Recognition of a bacterial pseudouridine synthase by a helical minibinder

A lone tyrosine is the only aromatic residue in this binding site on a bacterial pseudouridine synthase, an enzyme that converts uridine in RNA to pseudouridine. Around it lies a surface made mostly of loops, where many arginines mix with aliphatic and acidic side chains.

Target sequence: MALILFNKPYGVLCQFSDERTGPPRPTLAAYIDRPGFYPAGRLDLDSEGLLLLTDDGRLQARIADPRFKMPKTYLVQVEGDPDEAALAALRHGVRLKDGPTLPAQVERIEAPALWPRDPPVRFRKSVPDRWLRLTIREGRNRQVRRMTAAIGHPTLRLVRWRIGDWTLDGIPQGQWRDA

Starting binder, 63 residues: MTKEEAIEIIREMIDSLIDNGEFTRAAFYLILDYAADDLGLDDELLFDVTQWAFDYAEEKGML

Co-folded model of the target and the binder:
Amino acid sequence: MALILFNKPYGVLCQFSDERTGPPRPTLAAYIDRPGFYPAGRLDLDSEGLLLLTDDGRLQARIADPRFKMPKTYLVQVEGDPDEAALAALRHGVRLKDGPTLPAQVERIEAPALWPRDPPVRFRKSVPDRWLRLTIREGRNRQVRRMTAAIGHPTLRLVRWRIGDWTLDGIPQGQWRDA
Amino acid sequence: MTKEEAIEIIREMIDSLIDNGEFTRAAFYLILDYAADDLGLDDELLFDVTQWAFDYAEEKGML
Repeated sequence: MALILFNKPYGVLCQFSDERTGPPRPTLAAYIDRPGFYPAGRLDLDSEGLLLLTDDGRLQARIADPRFKMPKTYLVQVEGDPDEAALAALRHGVRLKDGPTLPAQVERIEAPALWPRDPPVRFRKSVPDRWLRLTIREGRNRQVRRMTAAIGHPTLRLVRWRIGDWTLDGIPQGQWRDA
Repeated sequence: MTKEEAIEIIREMIDSLIDNGEFTRAAFYLILDYAADDLGLDDELLFDVTQWAFDYAEEKGML
């Protein structure tokens, strides 16, 4: 069984084919030439960062299995300047439409040395923005975005940095390596 | 739902905030969350509608 780590760019579909009609959109096929590999999990079209791929259906299922509660760490650029009460709310859990979130690890970080986003993040210079490192053990649809919005500090940029013991360290945007 | 239908809904929400003098960046982001959560747009449609909403709000001088 084999596993690869891919640093997915913003605006790239998390699949190998584009079955929709209309203008084509970049897919994984533009970046990964490894026959027989497919995503183990997914990453939103407007998210960046770590995507795992494998040629083994049992490994895919194990990675996706919520019973293992694999930690996922995100680097999150948020609008505004969250105070300690806002960070504590994220840590304790926030109420979303589909129920309260589990406890999370959250810390304010200095702006990470990341590749530029293309297109650039839309923000006003008169409004502060801050970076958070956020670790969760669940994966509801757009969960990090919903969590930061719930505390009044919407997500401007989202990079999944880690899944379990695998990280983006040493992997440039749009590139991949064997695990 | 089509892109045009989703845009019309989002436009009306944005216009209502502007007309009532209630537009804030926070309110705008709540509209985007509504599009994601309540309209149930798939990933590609949500992406396109969100880009449109940013462009529209910027054109109106609200962002």

That tyrosine, the target's Y10, meets helix 3 of the starting binder, while helix 2 lies against the target's E79, K97 and P154. Each variant below is made from the best design so far, called the baseline, and compared with it. All structures and all judgments about binding come from computation, not from experiment.

1. The first variant combines the binder replacements Y29D and Q51D. Y29, in helix 2, rests on the target's P154, and Q51, in helix 3, hydrogen bonds to the target's Y10 and R122. The pair is predicted to bind much worse and is dropped. No reliable binding pose emerges. Losing an aromatic ring against proline is a plausible cost, but the two replacements cannot be judged separately.

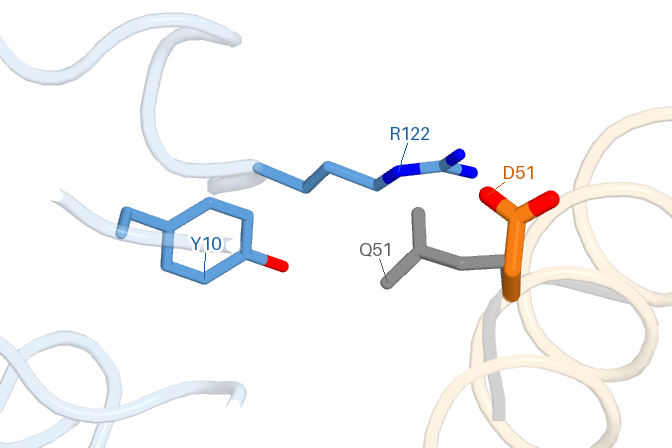
Q51D, laid onto the baseline pose near target Y10 and R122, with the old side chain gray, the new one orange and target residues blue. Throughout, dashed lines are the polar contacts of just the one model drawn; some don't hold up in repeat predictions, and the text doesn't count them.

2. Y29D is next paired with D42F, again removing the ring that meets the target's P154, along with a loop aspartate that has no steady partner. Predicted binding is much worse, and the baseline stands. The binder cannot be placed with confidence. Two setbacks sharing Y29D suggest that a small, charged group suits the nonpolar proline poorly, although neither tests it alone.

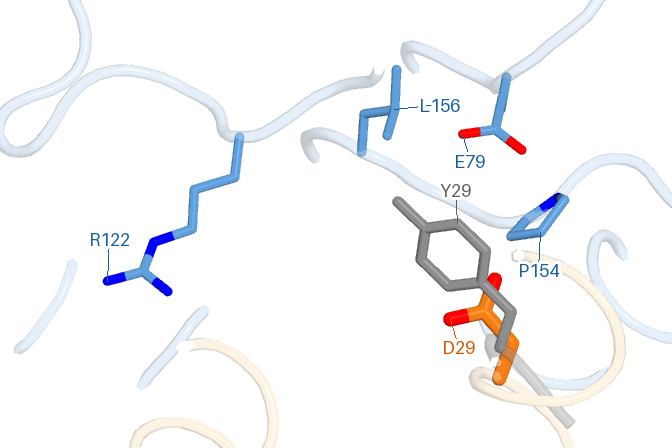
Y29D with target E79, R122, P154 and L156.

3. L46E and F54V alter two helix 3 residues that lie against the target's R142 and R122, respectively. This variant is predicted to bind much worse and is set aside. Its pose is too uncertain to show new contacts. An arginine offers a hydrocarbon stem as well as a charge, so lost packing at either position may be responsible.

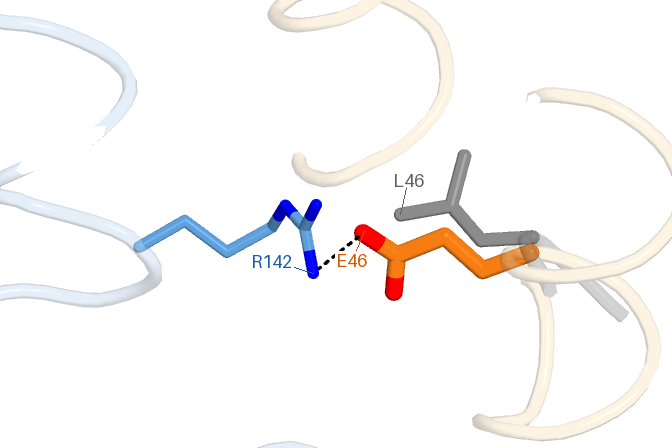
L46E beside target R142.

4. D42E and M62L are conservative replacements in the binder's loops. D42 has no lasting target contact, while M62 forms a backbone hydrogen bond with the target's R124. Together they are predicted to bind better, and both enter the baseline. E42 still has no steady partner and L62 keeps the same hydrogen bond, so the contacts do not explain the gain.

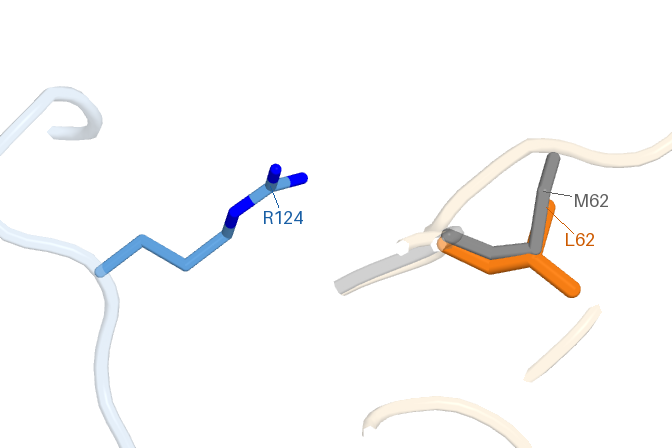
M62L beside target R124.

5. D48Q puts a neutral amide in place of a helix 3 carboxylate that forms a salt bridge with the target's R25. With this single replacement the design is predicted to bind much worse, so D48 stays. No dependable complex is modelled. Glutamine can hydrogen bond but cannot balance arginine's charge, which suggests that the ion pair helps anchor this helix.

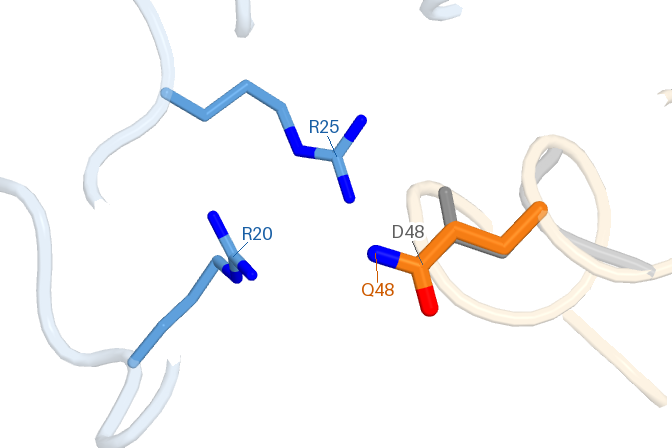
D48Q, laid onto the baseline pose near target R20 and R25.

6. In helix 2, D38W replaces the aspartate that pairs with the target's K97. The variant is predicted to bind worse and is not kept. The tryptophan lies against K97, and the binder's D37 gains a backbone hydrogen bond with that lysine. These additions apparently fail to repay the lost salt bridge.

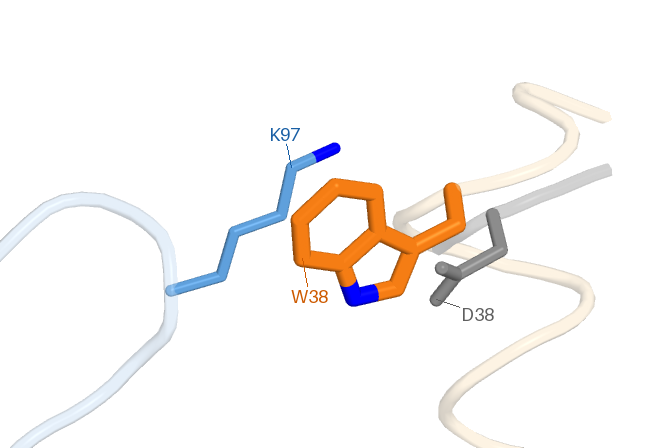
D38W beside target K97.

7. D37Y and E44W turn two binder acids into aromatics. D37 touches the target's R146, while E44 fits against the target's L13, R20 and L45 and forms salt bridges with its R20 and R25. The prediction is for much worse binding, and both acids stay. The model finds no convincing pose. Lost charge pairing and added bulk are both possible causes, at either position.

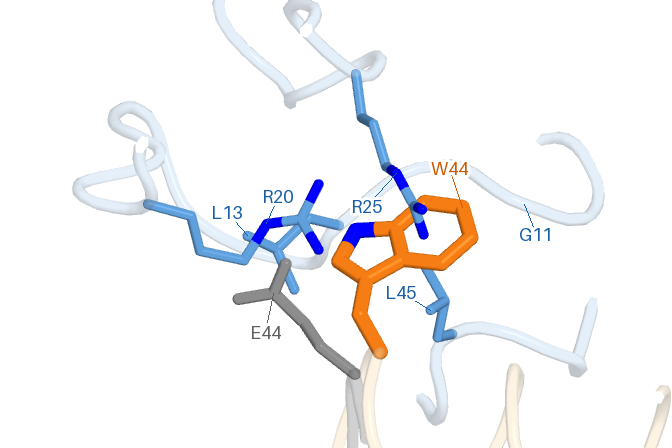
E44W among target G11, L13, R20, R25 and L45.

8. R25Y and F47Y introduce two tyrosines. The binder's R25 forms a salt bridge with the target's E79 and also touches the like-charged R124; its F47 nestles among the target's Y10, G11, L45 and D46. This combination is predicted to bind much worse and is discarded. Its placement is uncertain. An extra hydroxyl may be hard to accommodate around the F47 ring, but a contribution from R25Y cannot be excluded.

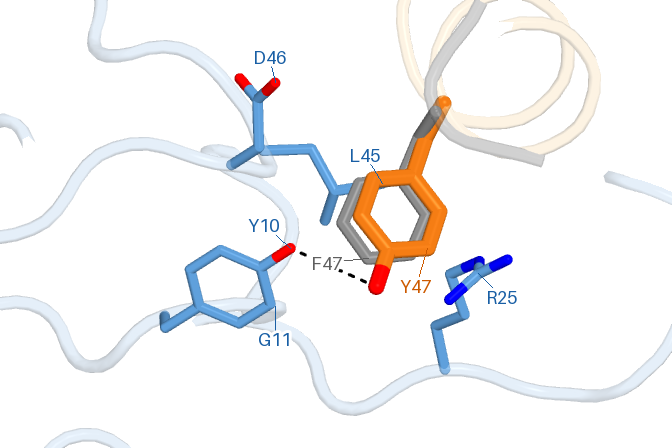
F47Y among target Y10, G11, R25, L45 and D46.

9. I9V and Q51N each shorten a binder side chain by one carbon. I9, in helix 1, makes no regular target contact, whereas Q51 hydrogen bonds to the target's Y10 and R122. The variant is predicted to bind better and becomes the baseline. V9 remains without a partner, and N51 only grazes Y10 and R122. The glutamine's hydrogen bonds thus seem dispensable, though nothing in the contacts accounts for the improvement.

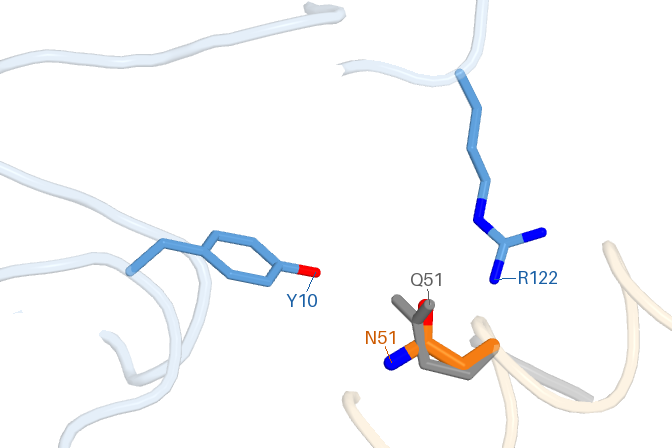
Q51N near target Y10 and R122.

10. E44R reverses the charge of the glutamate paired with the target's R20 and R25. It comes with L63F at the binder's terminus, where L63 has a backbone hydrogen bond with the target's R124. Binding is predicted to be much worse, and neither is retained. There is no trustworthy pose to inspect. Repulsion between arginines is a likely cause, with the share of L63F unknown.

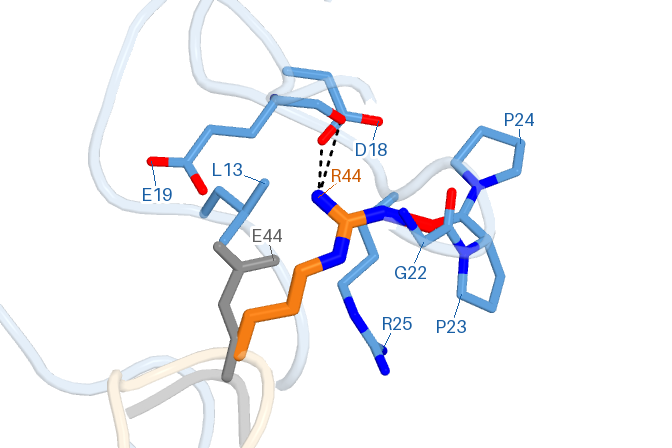
E44R with target L13, D18, E19, R25 and neighboring residues.

11. D38L offers the target's K97 an aliphatic side chain in place of its salt bridge partner. The design is predicted to bind worse, leaving the baseline unchanged. Leucine scarcely reaches the lysine. Since both leucine and tryptophan fall short of aspartate, charge probably matters more here than nonpolar surface.

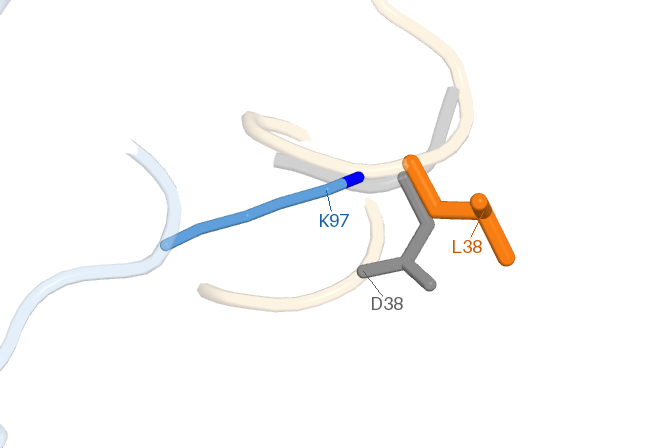
D38L beside target K97.

12. F54E exchanges the helix 3 ring that lies on the target's R122 for a carboxylate. This variant is predicted to bind much better and is the new baseline. E54 preserves the packing and adds a salt bridge to R122, probably because glutamate can meet both the stem and the charged tip of arginine. Helix 2 also gains contacts that may contribute: A26 with the target's G152, L30 with its A149, and D33, through a salt bridge, with its R142. The binder's F47 loses touch with the target's G11.

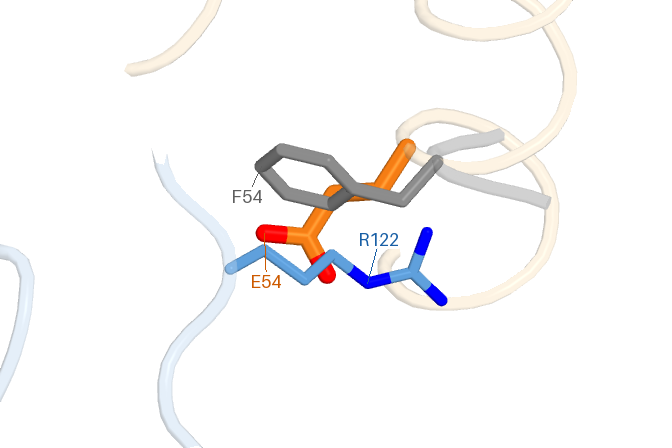
F54E beside target R122.

13. E44L and F47L place two leucines on helix 3. In the current baseline, E44 touches the target's L13, R20 and R25, forming a salt bridge with the last, and F47 sits against the target's Y10, L45 and D46. Predicted binding is worse, so neither is carried forward. L44 lies against the target's R20, R25 and L45 without an ion pair, and L47 retains only L45. The binder's D43 also loses its packing against the target's D44 and its hydrogen bond to the L45 backbone. The two replacements together appear to loosen this whole patch.

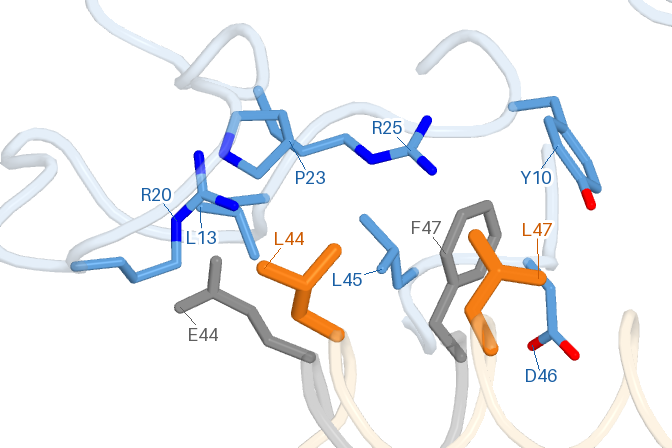
E44L and F47L among target Y10, L13, R20, P23, R25, L45 and D46.

14. D37E lengthens one binder acid while E54D shortens another. D37 now hydrogen bonds to the target's N141 and forms a salt bridge with its R146; E54 pairs with its R122. The variant is predicted to bind much worse and is rejected. E37 loses both partners and comes near the target's like-charged D98, while D54 touches R122 without a salt bridge. The binder's D33 also trades a backbone hydrogen bond with R146 for simple packing. Net charge is unchanged, so side chain reach is the likely issue.

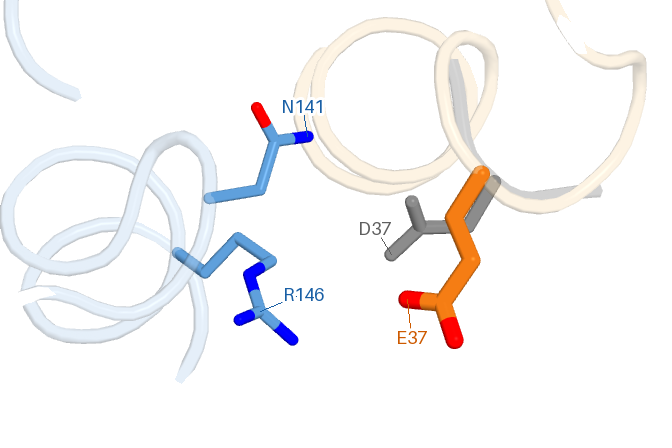
D37E near target N141 and R146.

15. R25F removes the binder arginine that pairs with the target's E79 and sits near its R124. The design is predicted to bind about as well as before, and the baseline keeps its arginine. F25 rests on R124, while the target's R122 gains a backbone hydrogen bond with the binder's E54 and contact with its L63. New contacts and relief of repulsion may roughly offset the lost salt bridge.

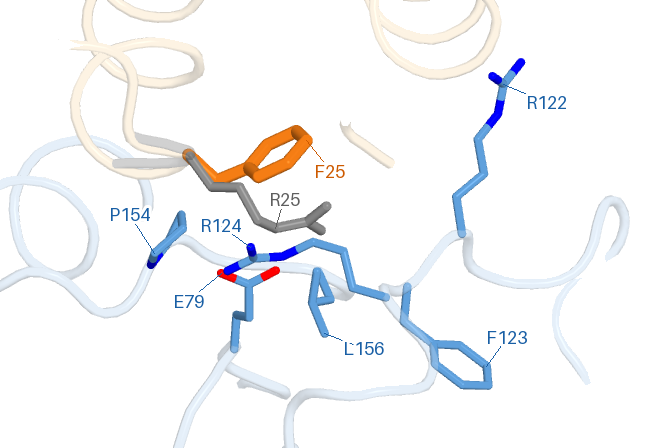
Binder R25F with target E79, R122, F123, R124, P154 and L156.

16. D37E is combined with L63Y. D37 engages the target's N141 and R146, and L63 only brushes its R124. This pair is predicted to bind worse, and the baseline holds. Y63 settles against the target's R122, but E37 again leaves its partners and approaches the target's D98, and the binder's D33 again loses its hydrogen bond with R146. The repeated pattern suggests that glutamate is too long here, although D37E is never tested alone.

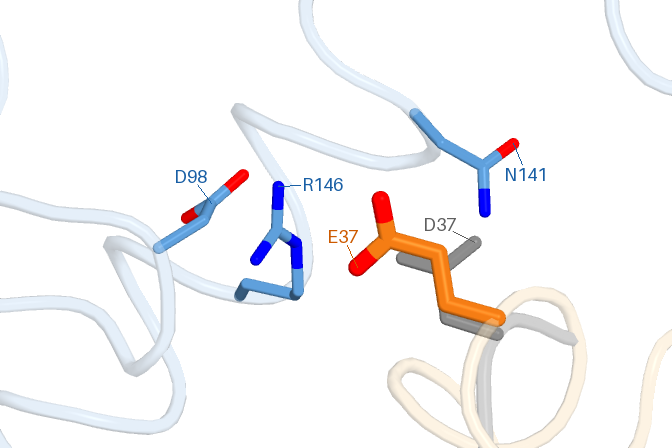
D37E near target D98, N141 and R146.

The best design overall is variant 12, which carries I9V, D42E, Q51N, F54E and M62L. It is predicted to bind much better than the starting binder, and its interface is modelled with confidence.

Final binder: MTKEEAIEVIREMIDSLIDNGEFTRAAFYLILDYAADDLGLEDELLFDVTNWAEDYAEEKGLL

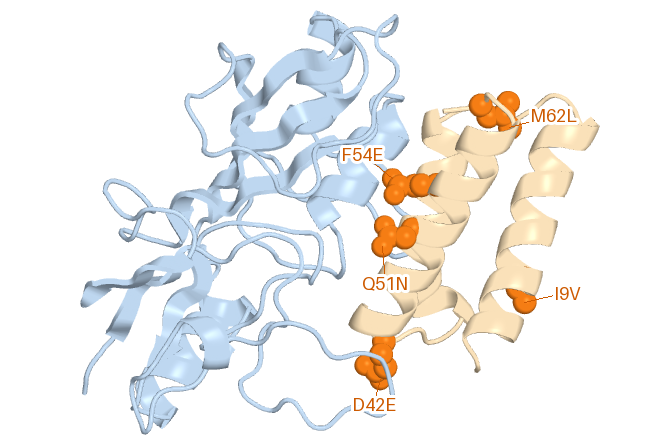
The final complex, with the target pale blue, the binder pale orange and the side chains that differ from the start as orange spheres.

Against this target, the predictions favor two helices that present acids of suitable length to its basic residues. Single replacements give the clearest support to binder D38 facing K97, D48 facing the target's R25, and E54 facing R122, which the binder's D55 and E58 also engage. Paired replacements suggest, less firmly, a short aspartate at binder position 37 for N141 and R146, and a glutamate at 44 for the target's R25. The binder's D33 and D43 add salt bridges to the target's R142 and R42, but are never varied.

Between these charges, the predictions favor keeping binder Y29 on the target's P154, F47 against its Y10 and L45, and L46 along its R142, though all three are tested only in pairs. Binder position 25 accepts arginine or phenylalanine, and position 51 does not appear to need hydrogen bonds to the target. The changes to avoid, as modelled, are replacing the paired acids with neutral or positive groups, altering their reach where they already meet a partner, and stripping the rings from positions 29 and 47.